The starting design is an antibody Fv set against a largely helical surface of an HdeA/HdeB family protein from Stappia.

Target: MICRTMIAAATGLVLSASSLLAMPDASTMKRLETVAFYIGAIDHCRIDVETDRLEAYFLKYDALEPVTWGAVERAMSQGAFIRHQPGSSHCGLVERIMRAEGIID

Starting design: VH: EVQLVESGAEVKKPGSSVKVSCKASGGTISSLTVSWVRQAPGQGLEWMGRIVVIINITRYAQKFQGRVTITADESTSTAYMELSSLRSEDTAVYYCARSSRHTPPGFPVYWGQGTTVTVSS VL: QSALTQPASVSGSLGQSVTISCTGTSSDIGGRYRISWYQQHPGKAPNLMIYDSNRASGVSNRFSGSKSGNTASLTISGLQAEDEADYYCSSDNFLSAEVFGGGTKLTVL

Modelled complex:
Amino acid sequence: MICRTMIAAATGLVLSASSLLAMPDASTMKRLETVAFYIGAIDHCRIDVETDRLEAYFLKYDALEPVTWGAVERAMSQGAFIRHQPGSSHCGLVERIMRAEGIID
Amino acid sequence: EVQLVESGAEVKKPGSSVKVSCKASGGTISSLTVSWVRQAPGQGLEWMGRIVVIINITRYAQKFQGRVTITADESTSTAYMELSSLRSEDTAVYYCARSSRHTPPGFPVYWGQGTTVTVSS
Amino acid sequence: QSALTQPASVSGSLGQSVTISCTGTSSDIGGRYRISWYQQHPGKAPNLMIYDSNRASGVSNRFSGSKSGNTASLTISGLQAEDEADYYCSSDNFLSAEVFGGGTKLTVL
């Protein structure tokens, strides 16, 4: 499990076999949380995202493991909380990130 | 205790639409997934679709694509399923179900009581 | 599209064990697809029993789930009268469409 808690406890990490199989490394978790923050903004930025591409993105990074998904959901909630207008510089950045990550064309 | 309360039974004519509501009491739907599953009399469960509420992303079963719309209103903690162009074979009990923070994403953990929709002329 | 095949019915005697199968293709059960099991008593909503290999909260340890190849299995040990119900398997990948099996009626003799 690569979440903030597991990163903070890297020197003393104790994991079950199931957690080890599902845990992404620290750099992957940071990327997932960062991208998830911007995914949280896709609705209020009015960015049209195909569900299949979003699913493929989460599968690529093993994001569906419960602890990993917990961090992803929290990041998306944070990104959704402060609403930006479509066409703002923030929503422009969201769109560029979605494109860079292969979530949209 | 999370409870999902669905809207009351409906009798509809062929060609019309129905919109079933699903309200979460004692909680929110904002960071969760809401699924819709129906069951015709004497038949099995049939998945209709799901919404990931926070990002407003939906997936519909291919059978219902073009006839079903699933939405959510976070301010009222209510999800909706609207089925259009109703036919007699749409007669069923319609369930909503919500995921839990304690399971992997998207599993329908909490279920509403079901809404009976009858389509007859 | 894809269908999950379950036996229409199974039966077992009080105190015995039964296994309900759920068979699909490698794109339904193999790989990263998640299998869940639901119990439904007459007139009631379905109840999540098993998600992957884990029991849902409050579910008796008499219920267990497993999968091998393209077949998932629900095993109920120490059968009790209240276990008599319909059981459904389901397969999904979170954002994918979900597919339910046809259901299995369990009769406790």
């Amino acid at each position: 499990m690569i979440c903030r808690t597991m990163i903070a406890a890297a020197t003393g990490l104790v994991l079950s076999a199931s957690s080890l199989l599902a845990m992404p490394d620290a750099s992957t978790m940071k990327r997932l949380e960062t991208v998830a923050f911007y995914i949280g903004a896709i609705d209020h930025c009015r960015i049209d995202v195909e569900t299949d591409r979003l699913e493929a993105y989460f599968l690529k990074y093993d994001a569906l493991e419960p602890v990993t998904w917990g961090a992803v959901e929290r990041a998306m909630s944070q990104g959704a909380f402060i609403r930006h207008q479509p066409g703002s510089s923030h929503c422009g950045l969201v769109e560029r990130i979605m494109r860079a990550e292969g979530i949209i064309d | 205790e999370v409870q999902l309360v669905e809207s009351g039974a409906e009798v509809k004519k062929p060609g019309s639409s129905v919109k079933v509501s699903c309200k979460a009491s004692g909680g929110t739907i904002s960071s969760l997934t809401v699924s819709w599953v129906r069951q015709a009399p004497g038949q099995g469960l049939e998945w209709m679709g799901r919404i990931v509420v926070i990002i407003n992303i939906t997936r519909y079963a291919q059978k219902f694509q073009g006839r079903v719309t699933i939405t959510a209103d976070e301010s009222t903690s209510t999800a909706y399923m609207e089925l259009s162009s109703l036919r007699s074979e749409d007669t069923a009990v319609y369930y909503c179900a919500r995921s839990s923070r304690h399971t992997p994403p998207g599993f329908p953990v909490y279920w509403g009581q079901g809404t009976t929709v009858t389509v007859s002329s | 599209q894809s269908a999950l095949t379950q036996p229409a019915s199974v039966s077992g005697s009080l105190g015995q064990s039964v296994t309900i199968s759920c068979t699909g293709t490698s794109s339904d059960i193999g790989g990263r697809y998640r299998i869940s099991w639901y119990q439904q008593h007459p007139g009631k909503a379905p109840n999540l029993m098993i998600y992957d290999s884990n029991r849902a909260s409050g579910v008796s340890n008499r219920f267990s789930g497993s999968k091998s190849g393209n077949t998932a299995s629900l095993t109920i040990s120490g059968l009790q009268a209240e276990d008599e119900a319909d059981y459904y398997c389901s397969s999904d990948n979170f954002l994918s469409a979900e597919v339910f099996g046809g259901g299995t009626k369990l009769t406790v003799l």

All structures, and all gains, losses and neutral effects, are computed estimates rather than measurements. Binder residues are marked HC (heavy chain) or LC (light chain) and numbered sequentially along each chain; unmarked residues belong to the target.

In CDR-H2, HC Ile54 rests on Met76, Ser77 and Ala80, HC Ile55 meets Ile39 and Ile42, and HC Arg59 forms salt bridges with Asp52 and Glu55. In CDR-H3, HC Pro104 touches Pro66, while HC Pro105 shares Leu64 and Trp69 with LC Phe94 of CDR-L3. Next door, LC Asn93 and LC Leu95 contact Glu55, and LC Arg32 of CDR-L1 pairs with Asp62.

## Trial 1: HC 59 and LC 32

Predicted affinity after HC p.Arg59Tyr and LC p.Arg32Tyr is sharply reduced. Neutral tyrosines cannot replace the salt bridges to Asp52, Glu55 and Asp62, which may explain the loss, although the variant cannot be placed reliably.

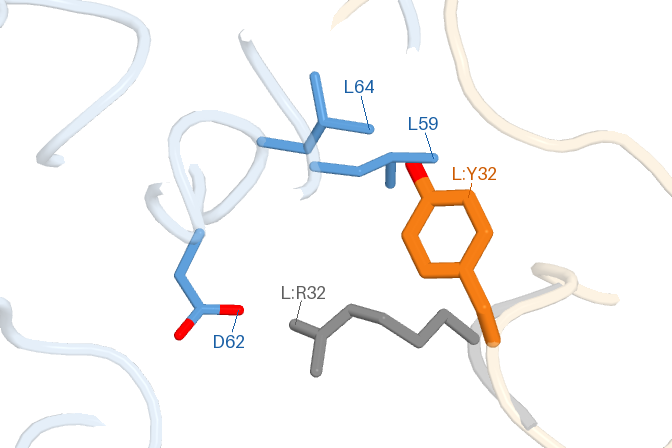
LC p.Arg32Tyr is overlaid on the earlier pose near Leu59, Asp62 and Leu64, with the old side chain gray, the new one orange and target residues blue. Here and below, any dashes link polar atoms that lie close in one sampled model; only those that persist from model to model count as bonds in the text.

## Trial 2: HC 59

The model says HC p.Arg59Tyr alone weakens the interface. The new contacts are uncertain, but the result suggests that a positive charge beside Asp52 and Glu55 is useful.

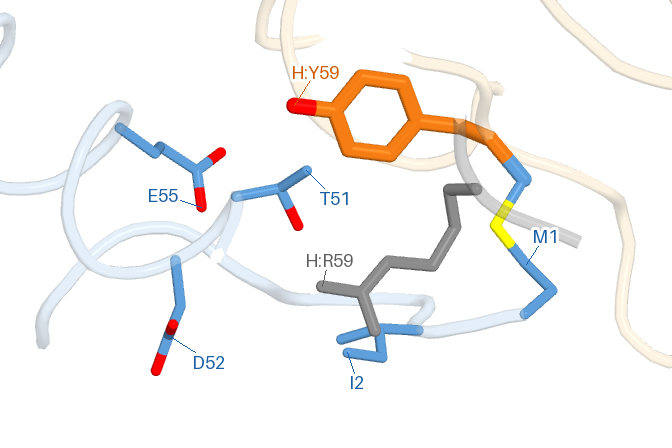
HC p.Arg59Tyr is shown with Thr51, Asp52 and Glu55.

## Trial 3: LC 96

Variant LC p.Ser96Tyr has lower computed affinity than the parent sequence. The serine, in CDR-L3, only grazes Glu55, and with no dependable pose for the variant, contacts do not explain the decline.

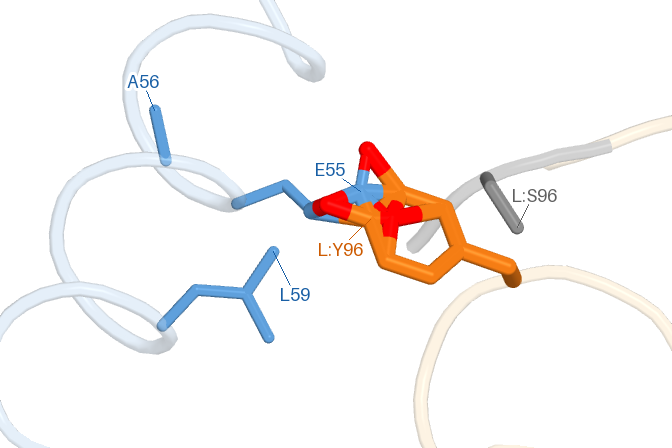
LC p.Ser96Tyr is shown with Glu55, Ala56 and Leu59.

## Trial 4: LC 96

Introducing LC p.Ser96Pro lowers predicted affinity. Proline restricts the backbone and removes its amide hydrogen, so it may distort the loop beside Glu55, but the structure is too uncertain to confirm this.

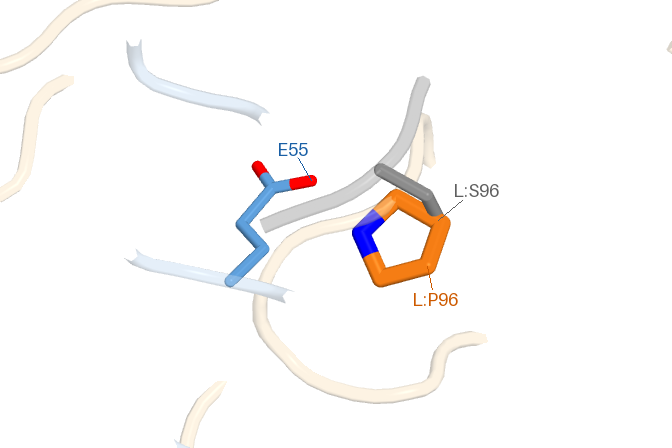
LC p.Ser96Pro appears beside Glu55.

## Trial 5: LC 32

Once LC p.Arg32Gln is in the sequence, affinity is expected to be about the same. Glutamine stays against Leu59 but gives up the Asp62 salt bridge, which therefore seems dispensable here. The parent sequence keeps arginine.

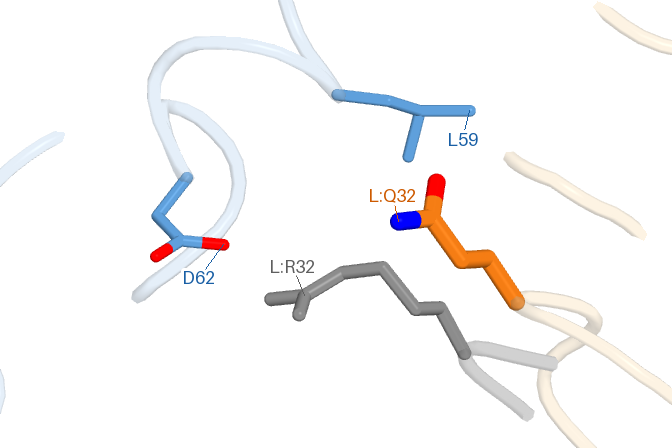
LC p.Arg32Gln appears with Leu59 and Asp62.

## Trial 6: HC 54

Modelling HC p.Ile54Thr suggests essentially unchanged binding. The smaller threonine retains Met76 while releasing Ser77 and Ala80, so those two contacts probably contribute little. The mutation is not carried forward.

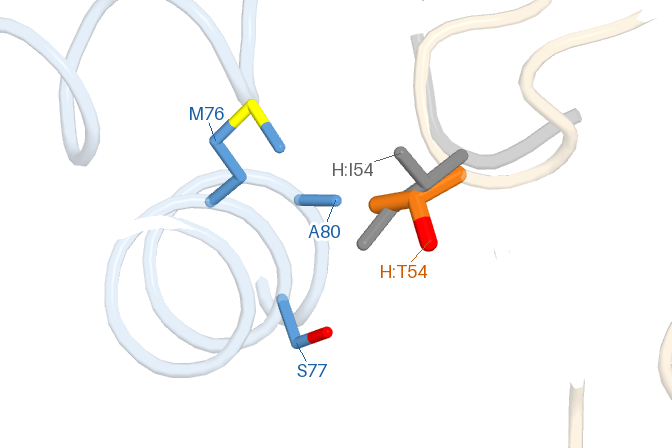
HC p.Ile54Thr is drawn with Met76, Ser77 and Ala80.

## Trial 7: HC 31 and LC 95

Predicted affinity after HC p.Ser31Gly and LC p.Leu95Gln is greatly reduced. HC Ser31, in CDR-H1, merely brushes Glu73 and Ser77, whereas LC Leu95 nestles among Thr51, Leu54, Glu55 and Phe58. A polar amide may suit that partly nonpolar patch poorly, but no trustworthy pose emerges and neither mutation is tested alone.

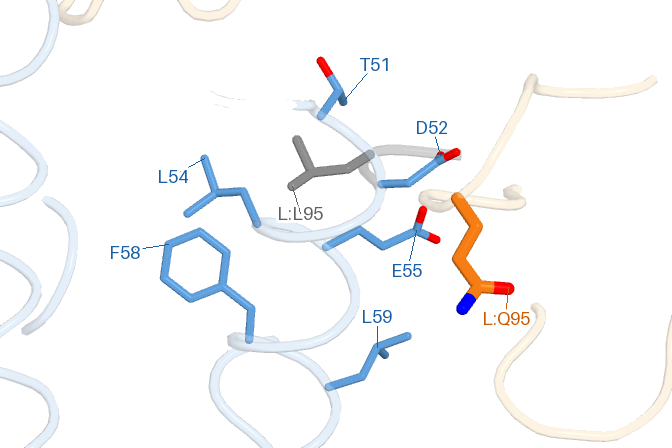
LC p.Leu95Gln is overlaid on the earlier pose near Thr51, Leu54, Glu55 and Phe58.

## Trial 8: LC 93

The model says LC p.Asn93Arg greatly strengthens the interface. Asparagine offers Glu55 a hydrogen bond; arginine lies along it and forms a salt bridge, still touching Leu59. LC Phe94 also gains contact with Phe58, and the LC Leu95 backbone hydrogen-bonds to Glu55. A long cation apparently suits this acidic helix and seats the loop better. This variant becomes the parent sequence.

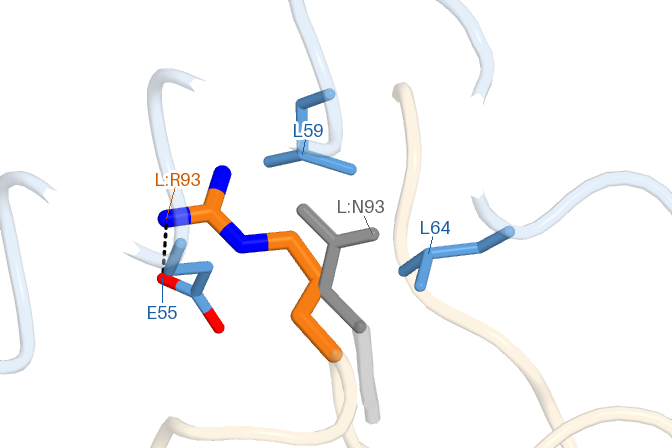
LC p.Asn93Arg is shown with Glu55, Leu59 and Leu64.

## Trial 9: LC 32 and LC 93

The variant with LC p.Arg32Ile and LC p.Arg93Tyr has much lower computed affinity than the parent sequence. LC Ile32 scarcely reaches Leu59, losing the hydrogen bond to its backbone and the bridge to Asp62. LC Tyr93 still covers Glu55 and Leu59 but lacks a charge. Losing both salt bridges is a plausible cause.

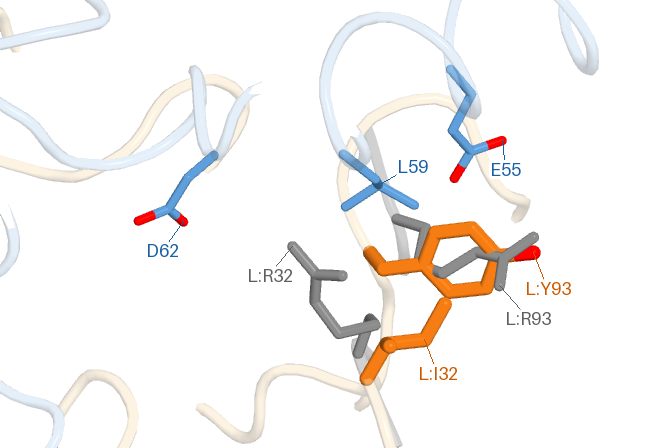
LC p.Arg32Ile and LC p.Arg93Tyr appear with Glu55, Leu59 and Asp62.

## Trial 10: HC 54 and LC 96

Introducing HC p.Ile54Tyr and LC p.Ser96Lys lowers predicted affinity steeply. The tyrosine keeps Met76 but loses Ser77, and the lysine bridges to Asp52 and Glu55. Meanwhile, the backbone hydrogen bonds from LC 95 and LC 96 to Glu55 vanish, and LC Leu95 leaves Phe58. The new salt bridges seemingly cannot offset the disturbance, whichever mutation causes it.

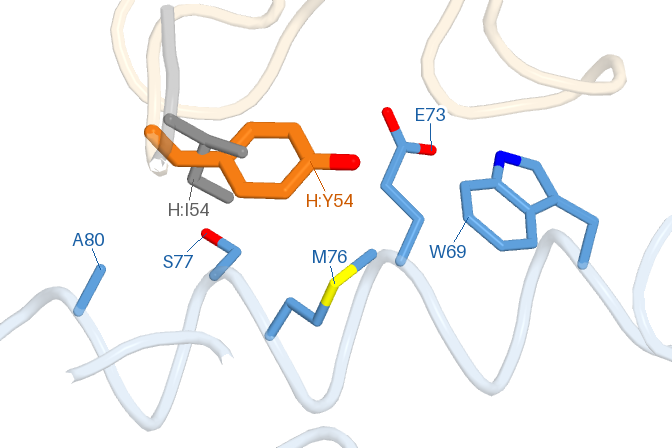
HC p.Ile54Tyr is drawn with Trp69, Glu73, Met76, Ser77 and Ala80.

## Trial 11: HC 54 and LC 94

Once HC p.Ile54His and LC p.Phe94Ile are in place, expected affinity is far lower. Histidine trades Met76 and Ser77 for Ala80, and LC Ile94 holds Leu64 and Trp69 but misses Phe58. Either loss of hydrophobic contact could be responsible.

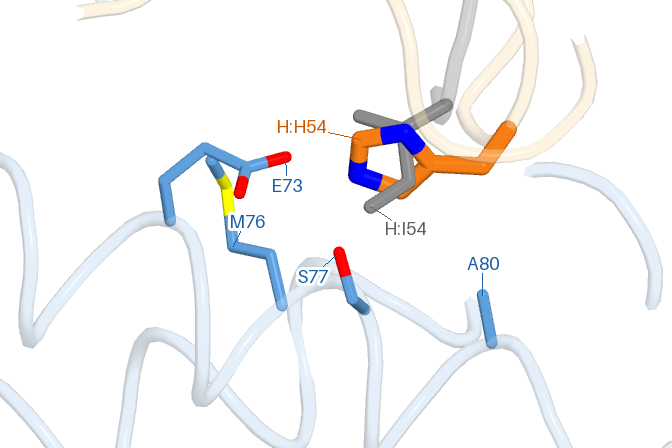
HC p.Ile54His is shown with Glu73, Met76, Ser77 and Ala80.

## Trial 12: HC 104 and LC 95

Modelling HC p.Pro104Leu with LC p.Leu95Val suggests much poorer binding. HC Leu104 keeps Pro66 and adds Glu65, while the shorter LC Val95 loses Phe58 and the backbone hydrogen bond to Glu55. The contacts point toward the valine, though its effect is not isolated.

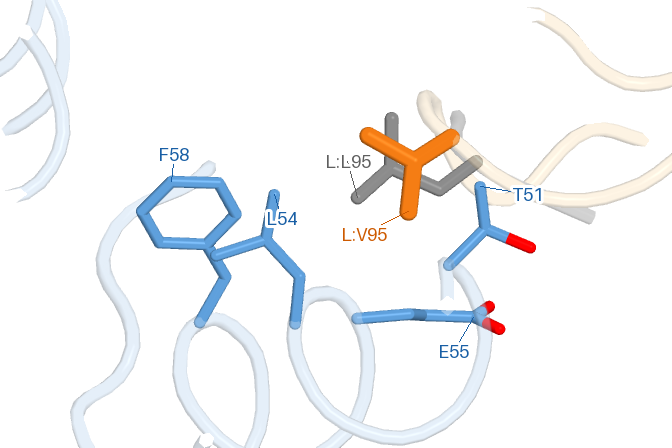
LC p.Leu95Val appears with Thr51, Leu54, Glu55 and Phe58.

## Trial 13: HC 105 and LC 93

Predicted affinity after HC p.Pro105Ser and LC p.Arg93Gly is severely reduced. Where the proline ring rests on Leu64 and Trp69, serine only skims Leu64. Glycine forfeits the Glu55 salt bridge and the Leu59 contact, so both mutations probably contribute.

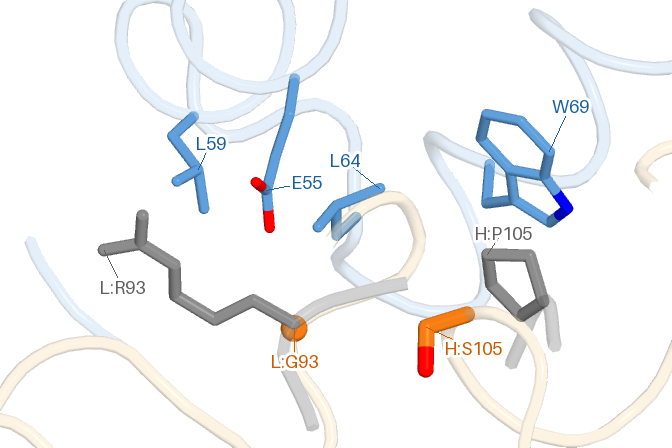
HC p.Pro105Ser and LC p.Arg93Gly are drawn with Glu55, Leu59, Leu64 and Trp69.

## Trial 14: HC 55

The model says HC p.Ile55Tyr greatly weakens the interface. Isoleucine matches the aliphatic surface of Ile39 and Ile42, where a bulky phenol may not fit. Without a reliable pose, this remains an inference.

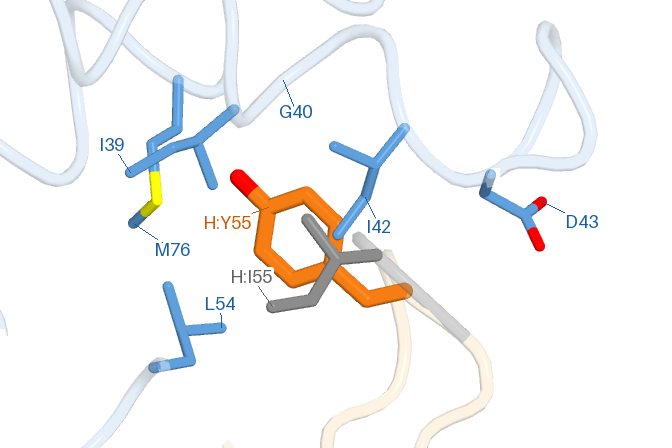
HC p.Ile55Tyr is shown with Ile39, Ile42 and neighbouring target residues.

## Trial 15: LC 93

Variant LC p.Arg93His has lower computed affinity than the parent sequence. Histidine still lies against Glu55 and Leu59, but a hydrogen bond replaces the salt bridge. Because the packing survives, the comparison argues that charge matters here.

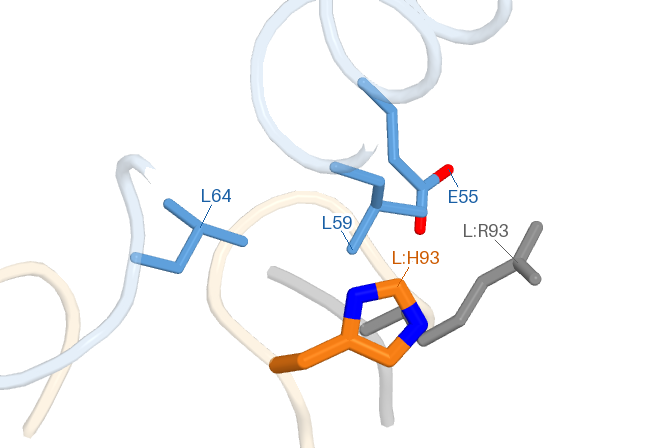
LC p.Arg93His appears with Glu55, Leu59 and Leu64.

## Trial 16: LC 96

Introducing LC p.Ser96His keeps predicted affinity roughly level. Histidine exchanges the backbone hydrogen bond to Glu55 for contact with Thr51 and a hydrogen bond to Asp52. Salt bridges also shift: LC Arg32 moves from Asp62 to Glu55, and LC Arg93 takes over Asp52 from HC Arg59. The exchanges appear to cancel, and serine stays.

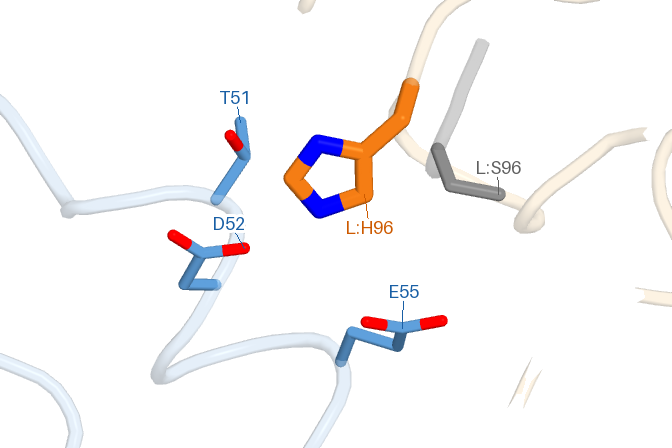
LC p.Ser96His is drawn with Thr51, Asp52 and Glu55.

## Trial 17: HC 31 and HC 104

Once HC p.Ser31Arg and HC p.Pro104Met are in the sequence, expected affinity is higher. Serine simply touches Glu73, whereas arginine forms a salt bridge with it and hydrogen-bonds to Ser77. Methionine preserves the Pro66 contact, though LC Leu95 loses Thr51 and Phe58. The new charge pair is an attractive explanation, but the mutations are not separated. Both enter the parent sequence.

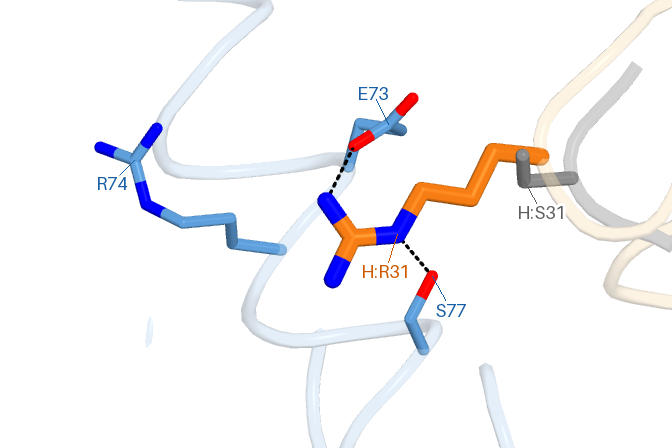
HC p.Ser31Arg is shown with Glu73, Arg74 and Ser77.

## Trial 18: LC 33

Modelling LC p.Tyr33Arg suggests better binding. Neither side chain at this CDR-L1 position touches the target consistently. Elsewhere, HC His102 gains a hydrogen bond to Glu73, HC Met104 swaps Pro66 for a backbone hydrogen bond to Trp69, and LC Leu95 regains Thr51. The effect may be indirect, through loop positioning or attraction to the acidic surface. The mutation is kept.

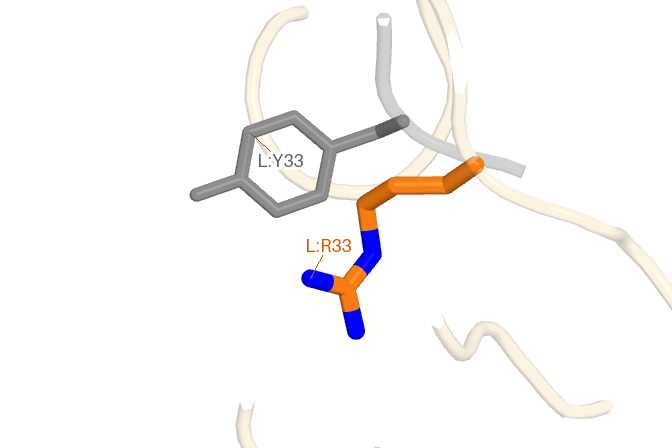
LC p.Tyr33Arg is shown with no target residue near enough to draw.

## What the target wants

The best design carries HC p.Ser31Arg, HC p.Pro104Met, LC p.Tyr33Arg and LC p.Asn93Arg, and its predicted binding is far better than that of the starting design.

Final design: VH: EVQLVESGAEVKKPGSSVKVSCKASGGTISRLTVSWVRQAPGQGLEWMGRIVVIINITRYAQKFQGRVTITADESTSTAYMELSSLRSEDTAVYYCARSSRHTMPGFPVYWGQGTTVTVSS VL: QSALTQPASVSGSLGQSVTISCTGTSSDIGGRRRISWYQQHPGKAPNLMIYDSNRASGVSNRFSGSKSGNTASLTISGLQAEDEADYYCSSDRFLSAEVFGGGTKLTVL

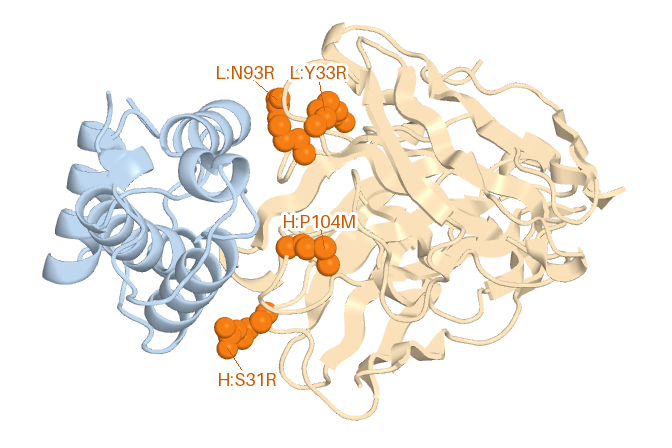
The final complex shows the target in pale blue, the binder in pale orange and side chains that differ from the start as orange spheres.

The predictions favor well-placed positive charges around a hydrophobic centre. The clearest case is arginine at LC 93 facing Glu55, followed by arginine at HC 59 facing Asp52. Arginine is also favored at LC 33 and, together with HC Met104, at HC 31 facing Glu73.

For the nonpolar contacts, they favor keeping aliphatic HC Ile55 against Ile39 and Ile42, LC Leu95 against Leu54, and the rings of LC Phe94 and HC Pro105 against Leu64 and Trp69, although only HC 55 is tested alone. Threonine at HC 54, glutamine at LC 32 and histidine at LC 96 are tolerated without predicted gain.

They disfavor removing the charge at LC 93 or HC 59, tyrosine at HC 55, tyrosine or proline at LC 96, and combinations that thin the hydrophobic packing or break the CDR-L3 backbone's hydrogen bonds to Glu55.